# Side-chain changes in a nanobody against an Oppiidae glutathione transferase

An arginine on a helix of the target, a glutathione transferase from Oppiidae, lay against methionine and phenylalanine side chains of the starting nanobody. Every structure and binding outcome described here came from computation, and none was measured.

Target sequence: MSSAPVPTLGYWECRGMGQPIRSLLAYAGVNYTDKRYKFSVSEIWESDKTDTLGLDFPKLPYYIDGDLKLSQSMSILRYLGRKYALVATDDRQRALQDMCEQQVIDMAQSFVKTIVFAADYKAKTSDYLSSTLKPQLDLLVKFLADKQWLIGGQLSYVDFIAYEVMDWLRRFTPETIGKYATIGQYLDRFEALPAINAYQNSVQYKPGPIMGHGDGWNL

Starting nanobody: QVQLQESGGGLVQPGGSLRLSCAASGFTIIGYYMSWVRQAPGEGREWVSSIRGRNGVTFYAKSVKGRFTIARDNVKNTLYLLMDSLKSDDTAVYYCAKSKGMFSLPSASWGQGTQVTVSS

Structure prediction before any mutation:
Amino acid sequence: MSSAPVPTLGYWECRGMGQPIRSLLAYAGVNYTDKRYKFSVSEIWESDKTDTLGLDFPKLPYYIDGDLKLSQSMSILRYLGRKYALVATDDRQRALQDMCEQQVIDMAQSFVKTIVFAADYKAKTSDYLSSTLKPQLDLLVKFLADKQWLIGGQLSYVDFIAYEVMDWLRRFTPETIGKYATIGQYLDRFEALPAINAYQNSVQYKPGPIMGHGDGWNL
Amino acid sequence: QVQLQESGGGLVQPGGSLRLSCAASGFTIIGYYMSWVRQAPGEGREWVSSIRGRNGVTFYAKSVKGRFTIARDNVKNTLYLLMDSLKSDDTAVYYCAKSKGMFSLPSASWGQGTQVTVSS
């Protein structure tokens, strides 16, 4: 019998919430097919969405791992976290992990809504930075404290999400992020992980675009 | 031995353009964050722009975004700063720096600098 088929990740040709999944798979050394859908030929995704994949809830991203066919980025990340031992192991730390996941997603959503998808983002930037982002960064720094990773001494799937969102923010407002030494050190620590360093130097790593569409800031 | 040598500074009128170069030797820029930092007379050093040598991802200070372009040539092991629409506030000595992380500039290796003067 030939080798089993490798898993497939399907997502848009951009970073978004697909990129934490790509980074986690690279960290875990997983050989997989990185299926990227271009916005310019959306009929390819529309065909796969309805006819060829057998997804229960057809959305991007999806992850097909043998008989298991998942969609929803957080469900995929939680599954991979369990599969590759990137989850908290006790009930208290799992609760903190769940809470931290949702907090980082809130940070991502506020950035995307206010800056990436809004044509008037330049007019909203000063208020976003002072009233939304800086309080969010203050809380994240306090939660991280002197830990190496968000949930302690061990890397969690939430760190892949946090790195991605902080990297988006660092590209948008490097001066704001630069005021937080703890966040800068956290980003450097993630990039220094050997598998991540190798991945980010490979042809498989695409630095952008962050979302691939939107009327606002889009790099 | 690690060396960073800046060049391309000079005197220019407001609205003018300059291209700065930083020749690196003793290391390969691909392994580092490469940065431009400037220092105006009587001021502290101000971060201007950074590029990650491996993948070419760039970052800009708000004061220069849209006017300056950082670039690198991994084959020539050289960092560049293309400066357009220069203003009097851009007058400074411009330094090239290498660092392992983007925010590790206090421990970075530095060049000797090149003077940029913008005056009418």

Numbering is sequential along each chain and follows no antibody scheme. The arginine, target R170, belonged to a mostly helical site that also included acidic D188 and E191 and a loop carrying S202, Y205 and P207. Each trial altered the working design, meaning the best nanobody up to that point.

## Trial 1: F to I at position 59 and S to H at position 104

In terms of predicted binding, F to I at position 59 with S to H at position 104 was a large step backward from the starting design. Framework residue F59 had rested against target R170, R171 and P174, while S104 in CDR3 only grazed D188. The variant could not be placed reliably, and neither change could be blamed alone.

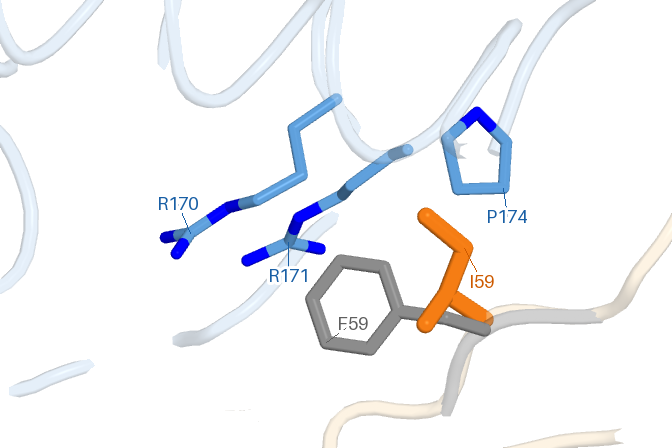
F to I at position 59, overlaid on the earlier pose, with the old side chain gray, the new one orange and target R170, R171 and P174 blue. Dashes in these pictures mark polar contacts in a single prediction; only those that persist from model to model count as bonds in the text.

## Trial 2: Y to R at position 33

Engineered into the working design, Y to R at position 33 greatly loosened predicted binding. Y33 in CDR1 had hydrogen-bonded to target E191, and the variant had no dependable pose. Arginine could in principle pair with that glutamate, but repulsion from nearby target R170 or loss of the ring may have mattered more.

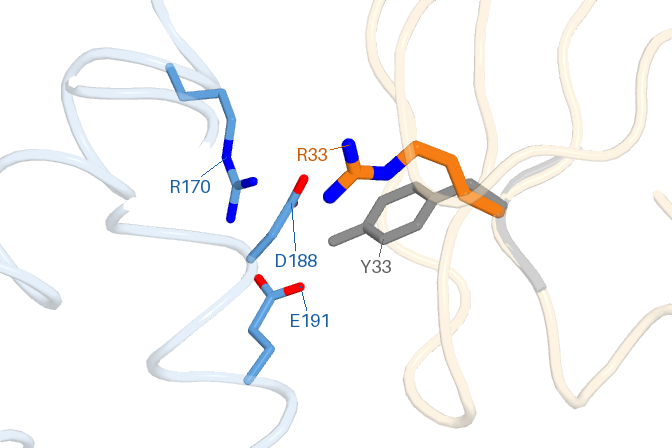
Y to R at position 33, overlaid on the earlier pose, with target R170, D188 and E191.

## Trial 3: R to N at position 54

The change R to N at position 54 gave a tighter predicted binder than the working design and was carried forward. This CDR2 residue lay against target N201 both before and after, so the contacts did not explain the gain. A long, charged side chain may have been a burden where it formed no salt bridge.

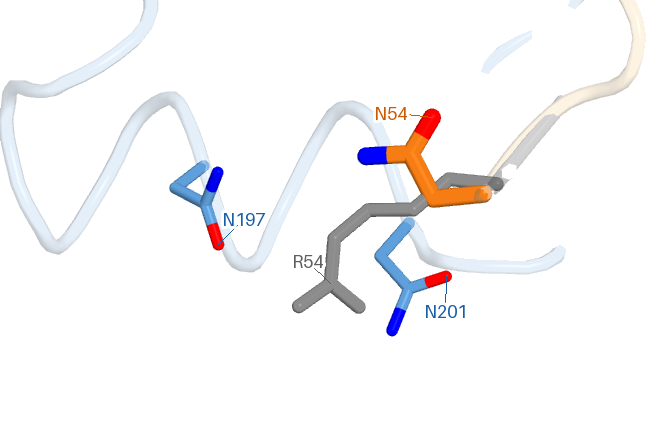
R to N at position 54, with target N197 and N201.

## Trial 4: Y to N at position 33 and V to I at position 57

With Y to N at position 33 and V to I at position 57, modelled binding was far weaker than in the working design. Binder Y33 had bonded to target E191, and V57 in CDR2 had sat against R171 and P207. No trustworthy pose emerged. Asparagine may have been too short or isoleucine too bulky, but the effects were not separated.

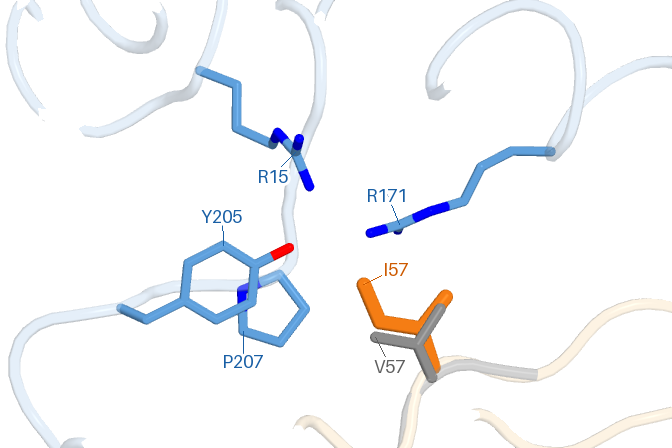
V to I at position 57, overlaid on the earlier pose, with target R171, Y205 and P207.

## Trial 5: V to T at position 57 and K to R at position 100

As far as predicted binding went, V to T at position 57 with K to R at position 100 was detrimental. Valine had packed against target R171 and P207, whereas threonine only brushed P207. Position 100 in CDR3 made no lasting contact in either form. Elsewhere, binder Y33 gained packing against target E191, and binder W47 lost contact with E175. A more polar residue at 57 was a plausible cause, although it was not tested alone.

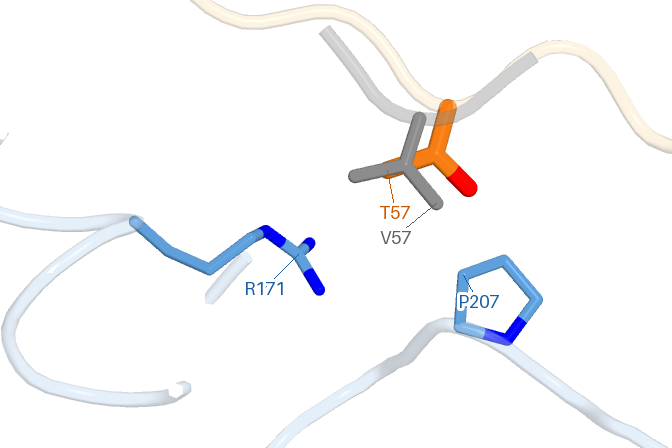
V to T at position 57, with target R171 and P207.

## Trial 6: R to Y at position 52 and F to W at position 59

In computed binding, R to Y at position 52 with F to W at position 59 was a major setback. R52 in CDR2 had formed a salt bridge with target E191 and a hydrogen bond to Q200, while F59 had leaned on R170 and R171. The variant's placement was uncertain. Lost charge, crowding by the larger tryptophan, or both could have been responsible.

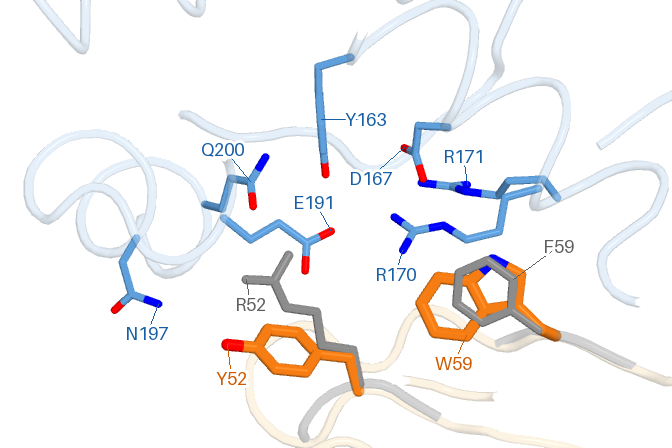
R to Y at position 52 and F to W at position 59, overlaid on the earlier pose, with target R170, R171, E191 and Q200.

## Trial 7: S to K at position 104

Introduced into the working design, S to K at position 104 loosened predicted binding. Serine had scarcely reached target D188, whereas lysine packed against it and formed a salt bridge, so the contacts did not account for the decline. The ion pair may not have repaid the cost of desolvating and ordering a flexible lysine.

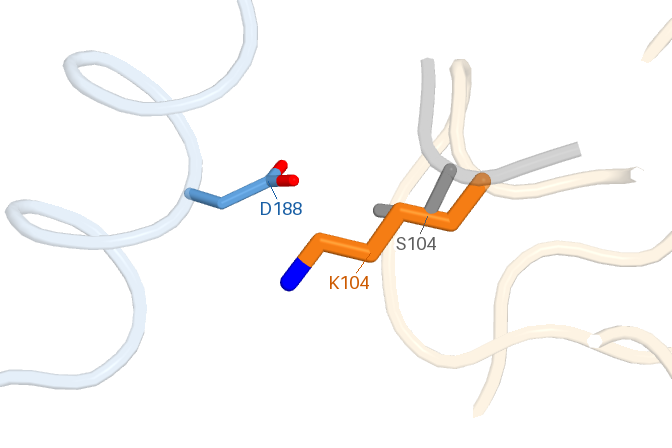
S to K at position 104, with target D188.

## Trial 8: R to K at position 52

The change R to K at position 52 produced a looser predicted binder than the working design. Lysine kept the salt bridge to target E191 and the hydrogen bond to Q200 but lost arginine's packing against E191. Binder W47 also lost contact with target E175. Charge alone seemed insufficient, and arginine's broad, flat end may have fitted this surface better.

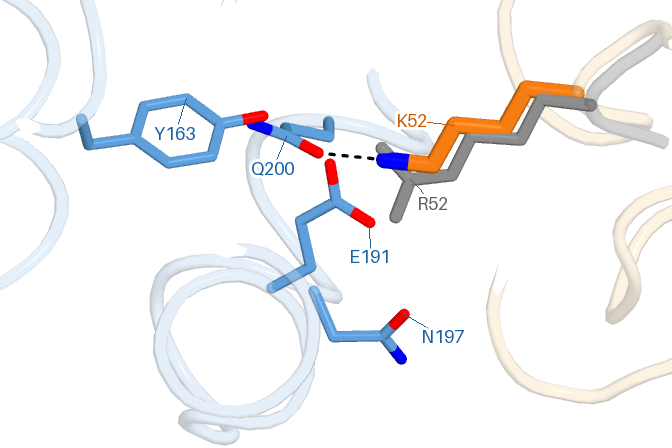
R to K at position 52, with target E191, N197 and Q200.

## Trial 9: Y to R at position 33 and M to F at position 102

With Y to R at position 33 and M to F at position 102, predicted binding was much weaker than in the working design. Binder Y33 had bonded to target E191, and M102 in CDR3 had lain against R170. The variant found no reliable pose. The change at 33 had already been very costly alone, so little could be inferred about phenylalanine at 102.

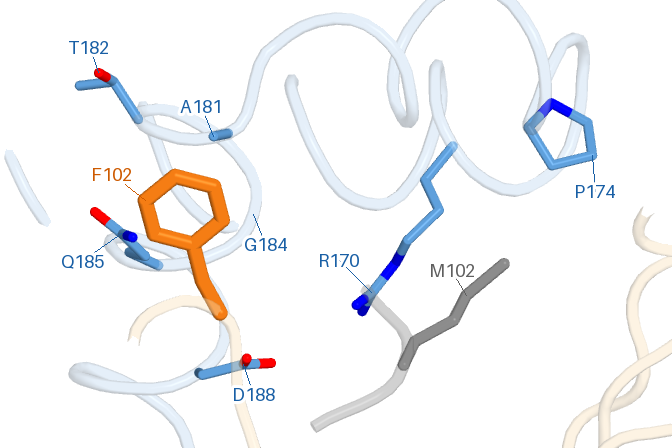
M to F at position 102, overlaid on the earlier pose, with target R170, P174, G184 and D188.

## Trial 10: N to Q at position 55

For predicted binding, N to Q at position 55 was roughly neutral, and the working design kept asparagine. That CDR2 residue had skimmed target Q200, Y205 and P207, while the longer glutamine settled against P207. Binder Y33 gained packing against target E191 and binder W47 lost it against E175, so the shifts may have cancelled out.

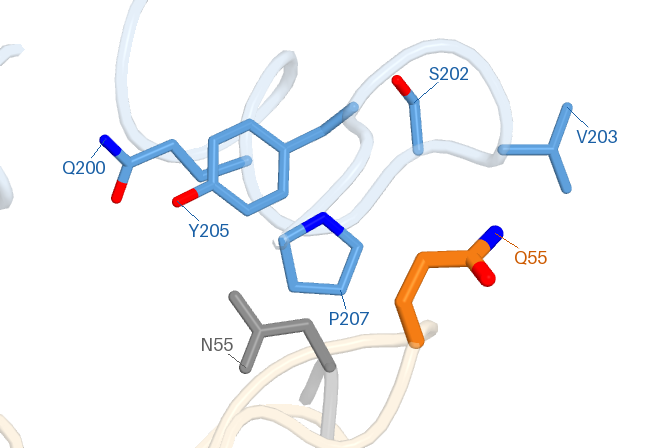
N to Q at position 55, with target Q200, Y205 and P207.

## Trial 11: M to E at position 102

In terms of modelled binding, M to E at position 102 fell far behind the working design. Methionine had packed against target R170, and the glutamate variant could not be positioned with confidence despite its complementary charge. This suggested that R170 served here more as a packing surface than as a salt-bridge partner.

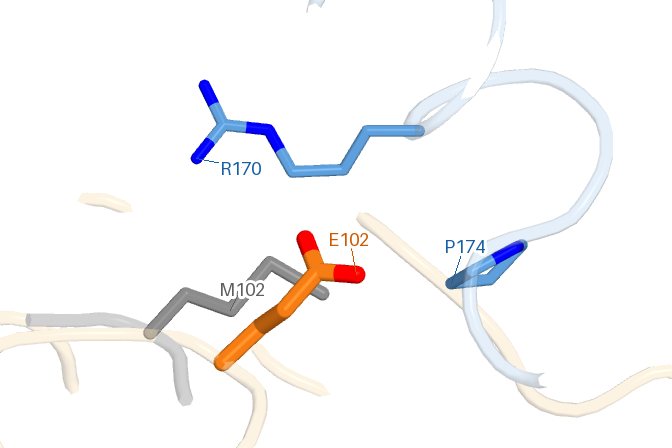
M to E at position 102, overlaid on the earlier pose, with target R170 and P174.

## Trial 12: F to N at position 103

Built into the working design, F to N at position 103 sharply weakened predicted binding. The CDR3 phenylalanine had covered target R170, I177, G178 and G184, and no convincing pose was found without it. Glycines leave shallow patches on helices where a ring can lie, and a small polar amide probably could not fill that space.

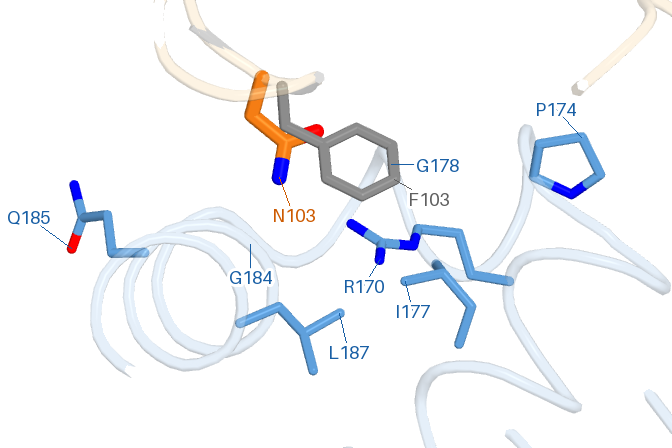
F to N at position 103, with target R170, I177, G178 and G184.

## Trial 13: F to Y at position 103

The change F to Y at position 103 yielded a tighter predicted binder and joined N54 in the working design. Tyrosine preserved the packing against target R170, I177, G178 and G184 and added a hydrogen bond to the backbone of P174. The backbone of binder M102 also gained a hydrogen bond to target D188. Keeping the ring while adding a hydroxyl likely explained the benefit.

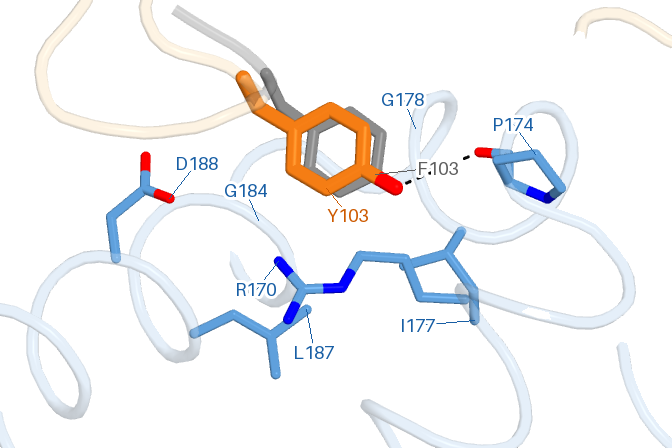
F to Y at position 103, with target R170, P174, I177, G178, G184 and D188.

## Trial 14: N to I at position 54 and N to H at position 55

With N to I at position 54 and N to H at position 55, computed binding was stronger than in the working design, and both changes were kept. The asparagines had rested against target N201 and Y205, respectively. I54 packed against N201 and S202 and hydrogen-bonded to N201 through its own backbone. H55 lay against Y205 and P207 and bonded to the backbone of S202 and Y205.

Binder Y103 meanwhile lost its bond to target P174 and its contact with I177, but gained packing and a backbone hydrogen bond with D188. Fuller engagement of the target loop probably helped, though neither change could be credited alone.

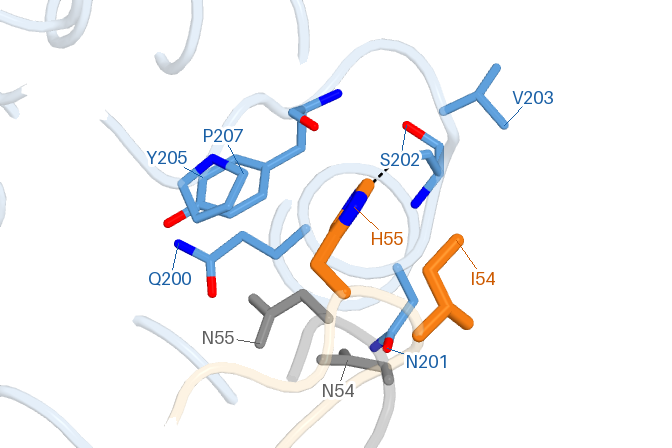
N to I at position 54 and N to H at position 55, with target N201, S202, Y205 and P207.

## Trial 15: R to Y at position 52

As far as predicted binding went, R to Y at position 52 was highly detrimental. In the working design, R52 packed against target E191 and Q200 and hydrogen-bonded to Q200, though it no longer showed the salt bridge. The tyrosine variant lacked a credible pose. Lysine had cost less in an earlier background, which suggested a preference for a flexible, positive side chain over a rigid ring.

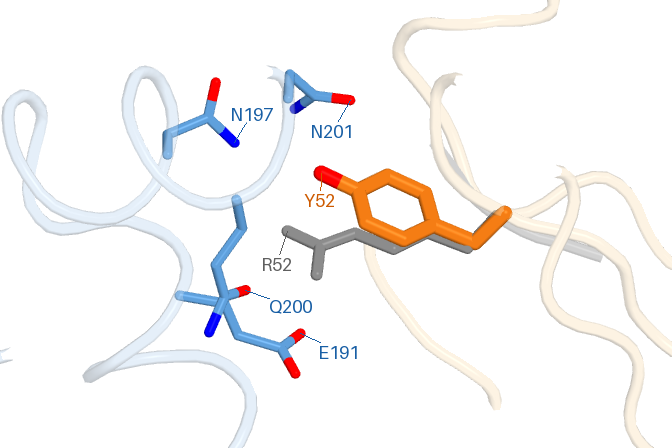
R to Y at position 52, overlaid on the earlier pose, with target E191, N197, Q200 and N201.

## Trial 16: R to N at position 52 and Y to A at position 103

In expected binding, R to N at position 52 with Y to A at position 103 was a large step down from the working design. Binder R52 had engaged target E191 and Q200, and Y103 had covered R170, G178, G184 and D188. The variant could not be reliably placed. Both side chains became much shorter, and either loss might have been enough.

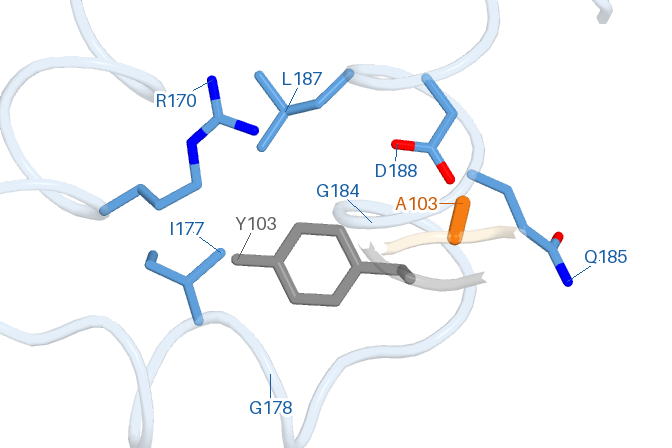
Y to A at position 103, overlaid on the earlier pose, with target R170, G178, G184 and D188.

## The final design and what the target wants

The best design came from trial 14 and was predicted to bind far better than the start, with a confidently modelled interface. Relative to the start, it carried R to I at position 54, N to H at position 55 and F to Y at position 103.

Final nanobody: QVQLQESGGGLVQPGGSLRLSCAASGFTIIGYYMSWVRQAPGEGREWVSSIRGIHGVTFYAKSVKGRFTIARDNVKNTLYLLMDSLKSDDTAVYYCAKSKGMYSLPSASWGQGTQVTVSS

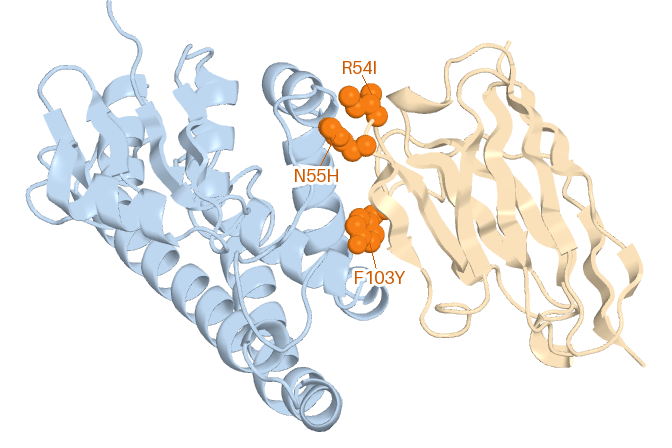
The whole final complex, with the target pale blue, the binder pale orange and the side chains that differ from the start as orange spheres.

The predictions favored hydrophobic and aromatic packing around target R170 and R171. This meant a ring at binder position 103, preferably tyrosine, and methionine at 102. Binder F59 and V57 completed that surface, although they were only varied alongside other changes. Near target E191 and Q200, the preferred residues were tyrosine at 33 and arginine at 52, each combining packing with hydrogen bonding. Along target N201 to P207, isoleucine at 54 and histidine at 55 were favored as a pair.

The predictions disfavored removing the ring at 103 or replacing arginine at 52, even with lysine. They also argued against adding a charge merely because an opposite one lay nearby, since arginine at 33, glutamate at 102 and lysine at 104 all fared worse than the neutral residues they replaced.